# Designing an antibody against a Rhodoblastus DUF1876 protein

The target is a DUF1876 domain-containing protein from Rhodoblastus sp.

Target sequence: MALFHMQIVAPDGRDPTECQAELASSRDVWRWIEHVVLRDAHRDGTIRVRDARGDVVVLTGARAARACAIARRTGDALERLAIAV

Starting antibody Fv, with heavy (HC) and light (LC) chains each numbered sequentially: VH: QVQLVQSGAEVKKPGSSVKVSCKTSGGTFYYYSLNWVRQAPGQGPEWMGRVLPVLDTTNYAQKFQGRITITADKSTSTAYMELSSLTSEDTAIYYCARFNRGVYSKSKDYWGQGTLVTVSS VL: QSVLTQPPSASGTPGQRVTISCSGSSSNIGSNYVNWYQHLPGTAPKLLMSSGTRRASGVPARFSGSKSGTSASLAISGLRSEDEADYYCASYDSSLSAYVFGGGTKLTVL

A model of the two together, with the target as the first chain:
Amino acid sequence: MALFHMQIVAPDGRDPTECQAELASSRDVWRWIEHVVLRDAHRDGTIRVRDARGDVVVLTGARAARACAIARRTGDALERLAIAV
Amino acid sequence: QVQLVQSGAEVKKPGSSVKVSCKTSGGTFYYYSLNWVRQAPGQGPEWMGRVLPVLDTTNYAQKFQGRITITADKSTSTAYMELSSLTSEDTAIYYCARFNRGVYSKSKDYWGQGTLVTVSS
Amino acid sequence: QSVLTQPPSASGTPGQRVTISCSGSSSNIGSNYVNWYQHLPGTAPKLLMSSGTRRASGVPARFSGSKSGTSASLAISGLRSEDEADYYCASYDSSLSAYVFGGGTKLTVL
């Protein structure tokens, strides 16, 4: 488990959300972002995730991250249907 | 303003269980690990475990594996810690806490008021 | 017993500078942030320092911290009687997947 920091900044730069998580790997960082952006469907702004050293490991827009998350889940659903047929 | 409010003090018999609640108000519950820390008389703080509601994941200190369960109810913004097979060594004040361990976070922890659990025969 | 090692006690007179050490390992202090807490009986621990060097909101400037390798240090300059308390270091240990606290240092002010 490693410690990661997420900062989410609204387009106007106000009221940044800052949170921390203990994650098994950097792969889980994207899973973390995905749950955030899918839960808050109208969220906009910039997402920045840093590791414990302070290095930026993810920098993305909330809308772009949401679009990627939806596309990935749609692809997973189609793959499951193809297997079932 | 983020506030963590815990359930009241409890007196328990050895061998029983205790369940302590921790309600988050004035801020988001979902994105933060909620930790449980206890402090026995004359001893330092001891981390017991945590829940991360956003990923629905838990981690427990090895010492408590098998007798601790930490859960989160997202709809009520409430976490629960249940400790079973109590002994007198479990007599302590139990805290829920949201730690600040970030580089650029505002330097503030949020701690519940504590719940005294007394285990006596 | 504790994953993080602190001296069990420290003392000083008002106006002096006191340091409290915290020794860990590469899996905790060496690769993660370290925090310092002040603890007074009957209250929750109070965060003093985060990330080894950043003072928490409302903490006087006479408190300072440093981190080097697998060790950290808390310094209190201009020691005051109200500084008499227990002090704990804390870190995340990646190998244990657990938060760890030091055994604590009881600071006595004459």

All structures and binding effects here are computed, not measured, and may be mistaken.

## The heavy-chain loops against the target's strands

What does HC S33D + F99L + Y104F do? HC Ser33 hydrogen-bonds to the target's Glu22, HC Phe99 grazes its Gln20, and HC Tyr104 rests on its Gln7.

Result: Predicted affinity rises, and this becomes the working design. HC Asp33 pairs backbone to backbone with target Gln20, touches Ala21 and bonds to the Glu22 backbone. HC Leu99 still grazes Gln20, while HC Phe104 shifts to target Gly54. The strand pairing may help, but this trial cannot separate the mutations.

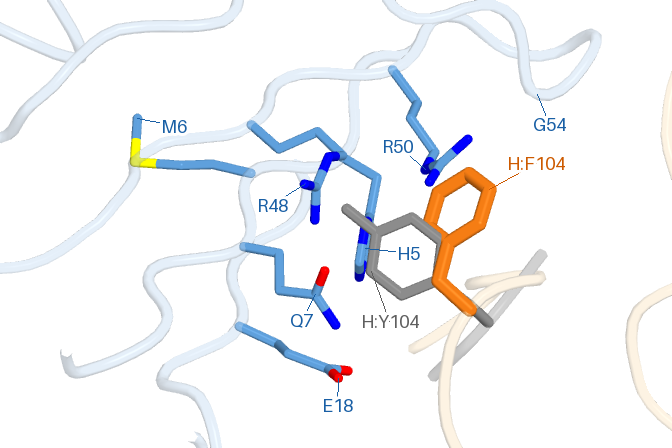
HC Y104F near target His5, Gln7 and Gly54, with the old side chain gray, the new one orange and target residues blue. In every panel, a dashed line is a polar contact in that particular model; the description keeps to bonds found in a majority of the models.

How does HC N100E + F104Y fare? HC Asn100 hydrogen-bonds to target Gln20, and HC Phe104 lies against Gly54.

Result: The pair is predicted to bind worse. HC Glu100 hardly reaches Gln20, and HC Tyr104 settles on target His5. The lost bond is a plausible cause, though either mutation could contribute.

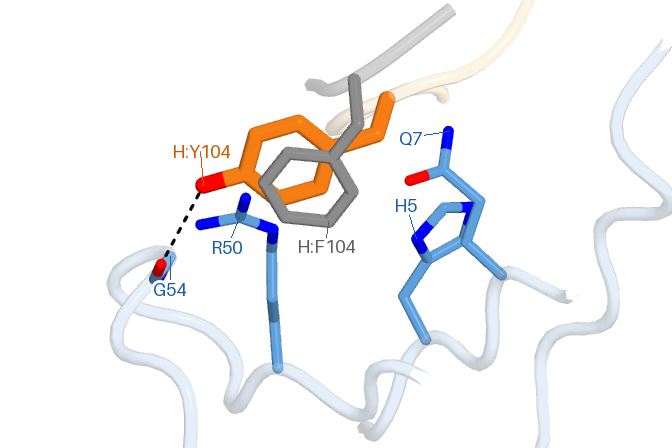
HC F104Y near target His5, Gln7, Arg50 and Gly54.

What about HC N100L alone, replacing the amide that bonds to target Gln20 with a similarly sized hydrocarbon?

Result: Predicted affinity falls. Leucine's side chain cannot form that bond, and the loop also loses contacts with target Gly54 and Glu18. Size alone seems insufficient.

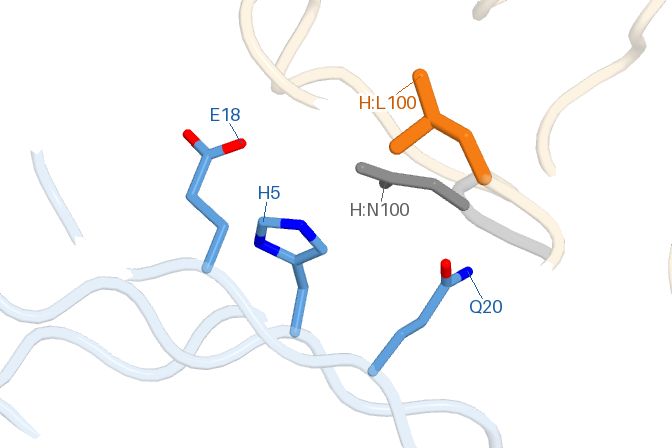
HC N100L beside target His5, Glu18 and Gln20.

Can HC N100T supply the link to target Gln20 with a hydroxyl?

Result: This too is predicted to bind worse. Threonine only brushes Gln20, suggesting that asparagine's reach and amide geometry both matter. HC Asn100 stays.

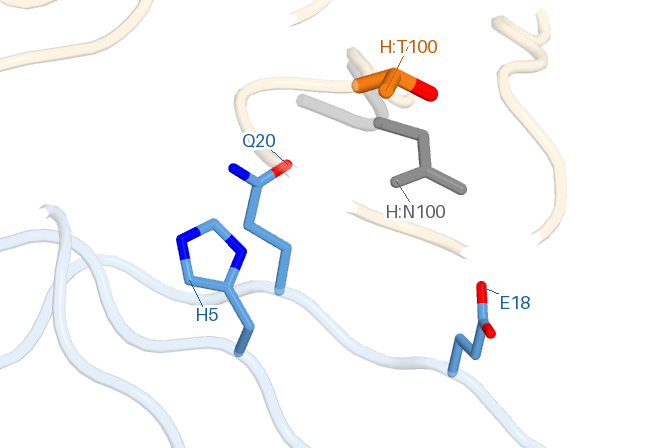
HC N100T beside target His5, Glu18 and Gln20.

What happens next door with HC R101N? The arginine touches target Leu3 and bonds to Gln20 through its backbone.

Result: Predicted affinity rises, so the working design takes the mutation. HC Asn101 keeps the backbone bond and nestles against Gln20, while HC Phe104 moves from target Gly54 to Gln7 and Glu18. The shorter, neutral residue may let the loop sit closer.

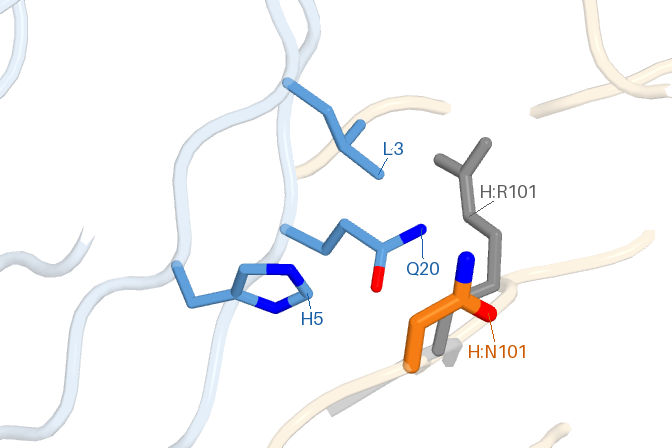
HC R101N among target Leu3, His5 and Gln20.

## CDR-H2 and the target's helix

How does the helix respond to HC L55Y, where the leucine leans on target Arg31?

Result: Predicted affinity falls sharply, and no reliable binding arrangement emerges. A rigid aromatic ring may be too bulky here, but there are no dependable contacts to confirm it.

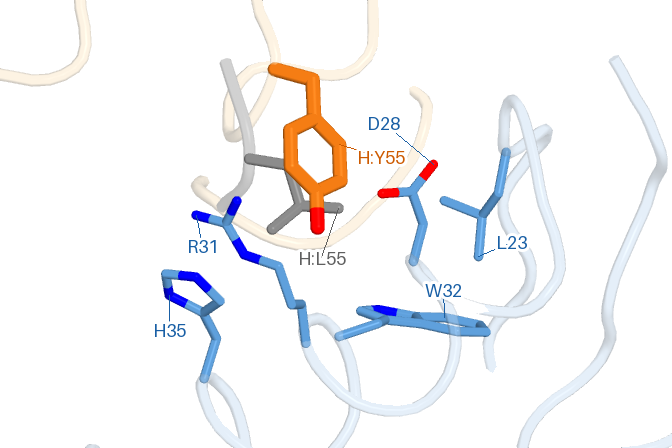
HC L55Y near target Arg31, Trp32 and His35.

And HC Y30T + L55W? HC Tyr30 lies against target Arg39, farther along the helix from HC Leu55's partner, Arg31.

Result: The design is predicted to bind far worse, again without a trustworthy pose. Crowding at HC 55 would fit, although losing the HC Tyr30 ring may also hurt.

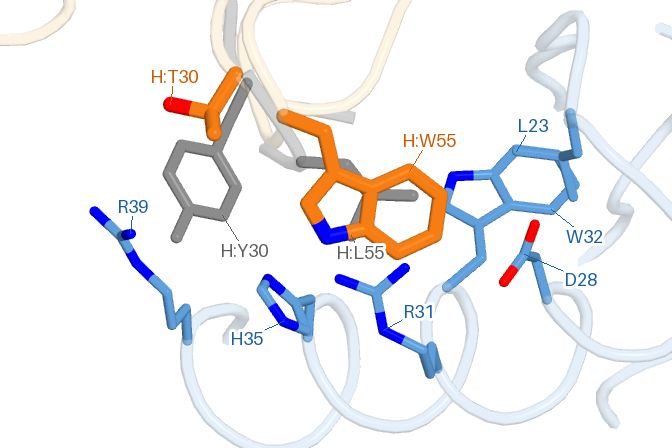
HC Y30T + L55W along target Arg31, Trp32, His35 and Arg39.

## Around target His5 and Arg39

What does HC F104Y do by itself? The phenylalanine now contacts target His5, Gln7 and Glu18.

Result: It is predicted to bind better and joins the working design. HC Tyr104 hydrogen-bonds to the backbones of target His5 and Arg48 and extends its contacts to Met6 and Arg50. A polar group probably anchors the ring to these strands. Its earlier showing may reflect the accompanying N100E or the different loop around it.

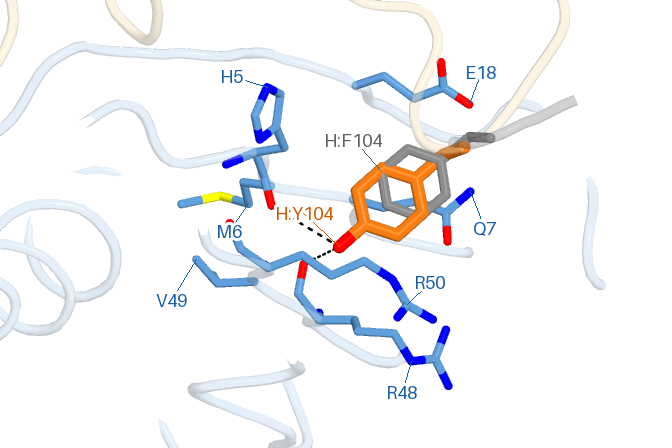
HC F104Y against target His5, Met6, Gln7, Glu18, Arg48 and Arg50.

What comes of HC R50W + N101S + LC Y33W? HC Arg50 forms a salt bridge with target Glu22, HC Asn101 bonds to His5 and Gln20, and LC Tyr33 touches His5 and Ala52.

Result: Predicted affinity drops steeply. HC Trp50 still touches Glu22 but cannot balance its charge, the other new residues make only glancing contact, and HC Asp33 loses its pairing with Gln20. Any of these could be responsible.

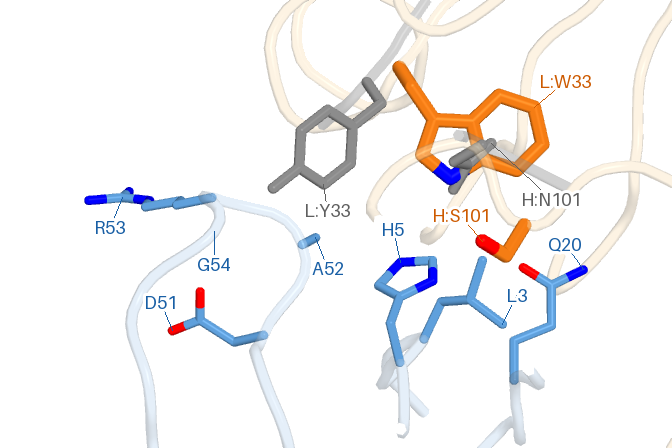
LC Y33W and HC N101S near target Leu3, His5, Gln20 and Ala52.

What does removing a hydroxyl with HC Y31F do? The tyrosine contacts target Val36 and Arg39, hydrogen-bonds to Asp40, and bonds to Trp32 through its backbone.

Result: Predicted affinity falls. HC Phe31 stays on the helix but gives up Asp40, and HC Tyr104 loses its bonds to the target backbone. The hydroxyl appears useful in this setting.

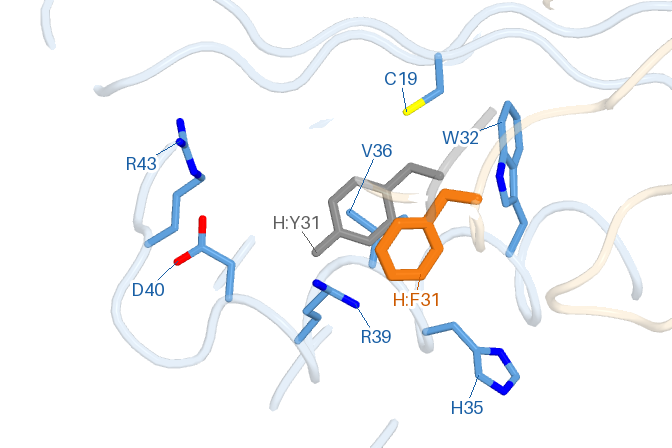
HC Y31F beside target Trp32, Val36, Arg39 and Asp40.

How about HC L99H + N101T + LC S94E? HC Leu99 and Asn101 both bond to target Gln20 through their backbones, and Asn101 also bonds to His5. LC Ser94 has no lasting target contact.

Result: The combination is predicted to bind worse. HC Thr101 keeps the His5 bond, but those backbone links to Gln20 disappear, which may explain the decline. LC Glu94 merely skims target Ala52.

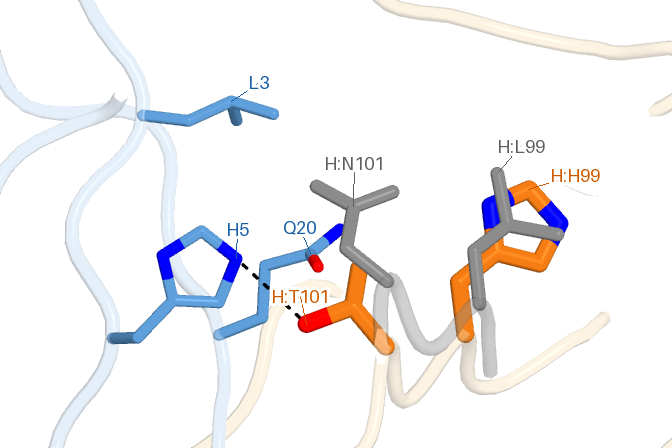
HC L99H + N101T near target Leu3, His5 and Gln20.

## The strand from target Glu18 to Glu22

What does the reversion HC D33S show? The aspartate holds the backbones of target Gln20 and Glu22 and touches Ala21.

Result: Predicted affinity falls a long way. Serine bonds to Glu22 but loses the strand pairing, and HC Asn59 and LC Tyr92 lose their Glu22 bonds. Despite placing an acid near an acid, HC Asp33 seems to organize this patch.

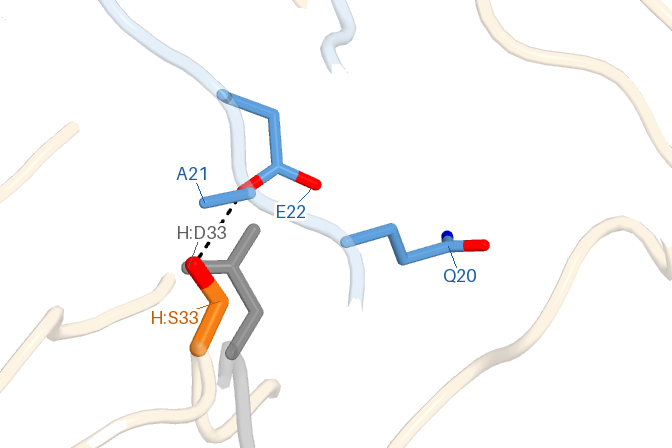
HC D33S beside target Gln20, Ala21 and Glu22.

How do the methionines of HC R98M + LC Y99M fare? HC Arg98 bonds to the backbone of target Glu18, while LC Tyr99 touches Leu3 and bonds to Gln20.

Result: They are predicted to bind much worse. HC Met98 makes no steady contact, and LC Met99 scarcely meets Leu3. Neither replaces the lost hydrogen bonds, a likely shared cost.

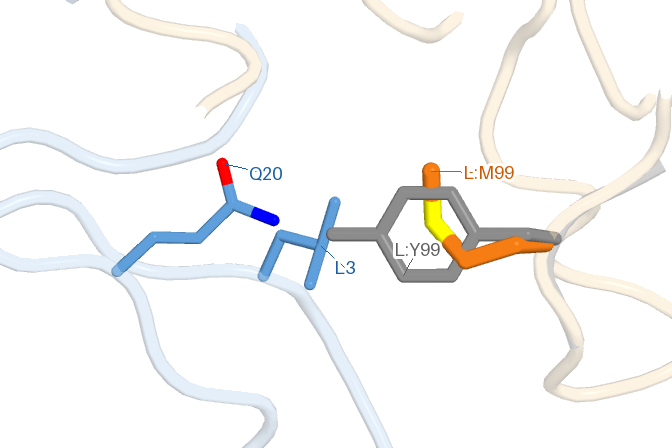
LC Y99M near target Leu3 and Gln20.

What follows from HC Y30F + L99P? HC Tyr30 rests on target Arg39, and the HC Leu99 backbone bonds to Gln20.

Result: There is a large fall in predicted affinity. HC Phe30 keeps the Arg39 contact, but HC Pro99 loses the Gln20 bond. Proline, which lacks a backbone NH and constrains the loop, is the likelier cause, though it is not tested alone.

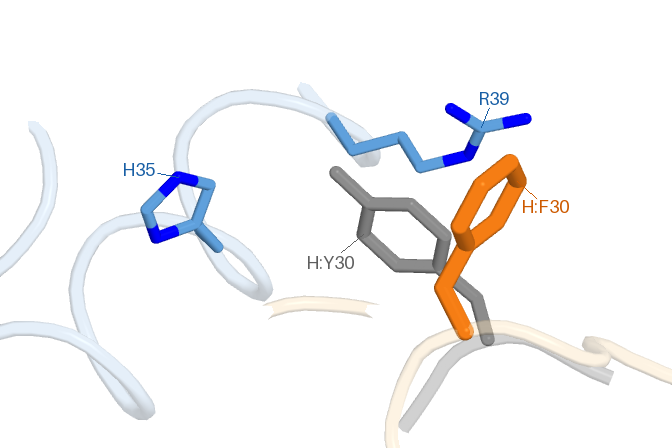
HC Y30F beside target His35 and Arg39.

## Across the helix and the strands

What is the effect of HC L55F + L99I + LC Y92G? HC Leu55 meets target Arg31, HC Leu99 bonds to Gln20, and LC Tyr92 touches Leu3 and bonds to Glu22.

Result: This variant is predicted to bind far worse, and its placement is uncertain. That matches the other aromatics at HC 55, but the accompanying mutations could also be costly.

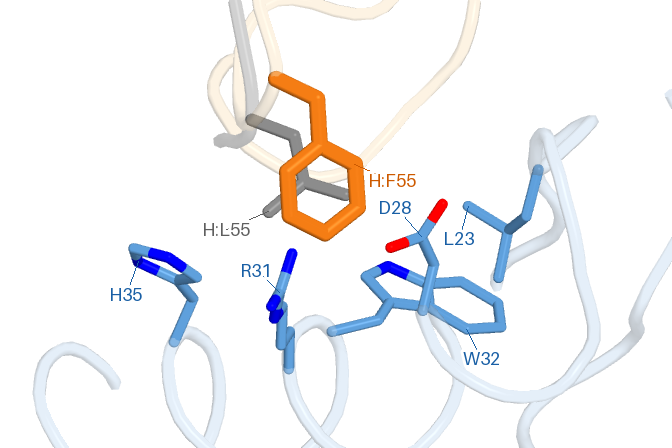
HC L55F near target Arg31, Trp32 and His35.

What does HC Y31F + Y104W bring? HC Tyr31 bonds to target Asp40, while HC Tyr104 bonds to the His5 and Arg48 backbones and spans Met6, Gln7, Glu18 and Arg50.

Result: Predicted affinity rises, and both mutations enter the working design. HC Trp104 bonds to the target Met6 backbone and also lies against Arg48 and Val49, while HC Phe31 loses Arg39 and Asp40. Since Y31F alone lowers predicted affinity, the broad indole ring probably supplies the gain.

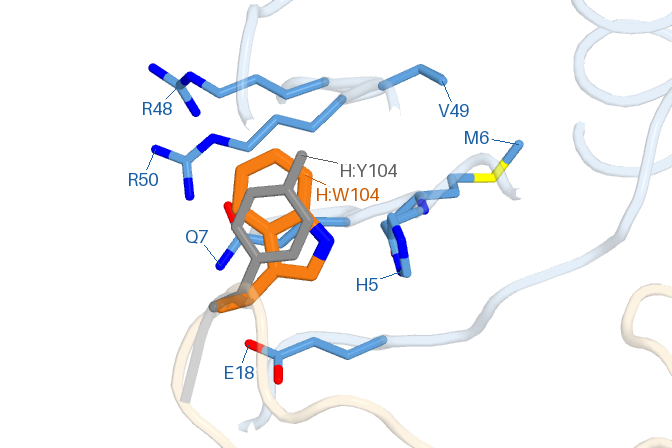
HC Y104W against target His5, Met6, Gln7, Glu18, Arg48, Val49 and Arg50.

## What this target wants

The best design carries HC Y31F + S33D + F99L + R101N + Y104W and is predicted to bind far better than the start.

Final sequence: VH: QVQLVQSGAEVKKPGSSVKVSCKTSGGTFYFYDLNWVRQAPGQGPEWMGRVLPVLDTTNYAQKFQGRITITADKSTSTAYMELSSLTSEDTAIYYCARLNNGVWSKSKDYWGQGTLVTVSS VL: QSVLTQPPSASGTPGQRVTISCSGSSSNIGSNYVNWYQHLPGTAPKLLMSSGTRRASGVPARFSGSKSGTSASLAISGLRSEDEADYYCASYDSSLSAYVFGGGTKLTVL

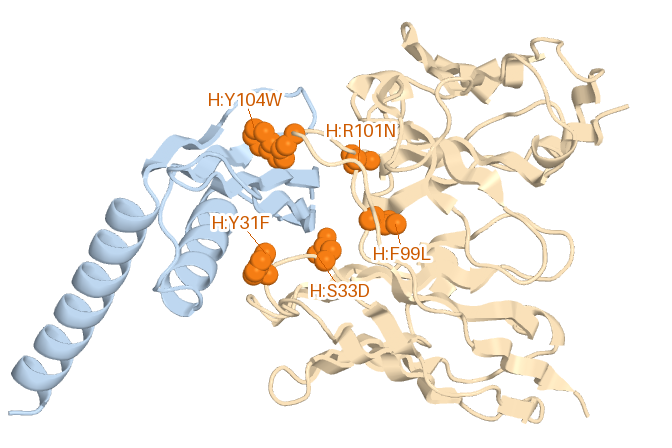
The final complex, with the target pale blue, the binder pale orange and mutated side chains as orange spheres.

The predictions favor hydrogen bonding along the target's Glu18 to Glu22 strand, with aspartate at HC 33 and asparagine at HC 100 and 101. HC Arg50, HC Arg98, LC Tyr92 and LC Tyr99 also bond to this strand and look worth keeping, though each is replaced only alongside other mutations.

At HC 104, they favor a large aromatic that can hydrogen-bond to the target backbone around His5 and Met6. On the helix, they favor leucine at HC 55, against target Arg31, Trp32 and His35. Rings at HC 30 and 31 cover target Arg39 and Val36, with tyrosine preferred at HC 31 in the only direct comparison.

They disfavor aromatics at HC 55, serine at HC 33, probably proline at HC 99, and changes that give up the bonding around target Gln20 and Glu22 without replacing it.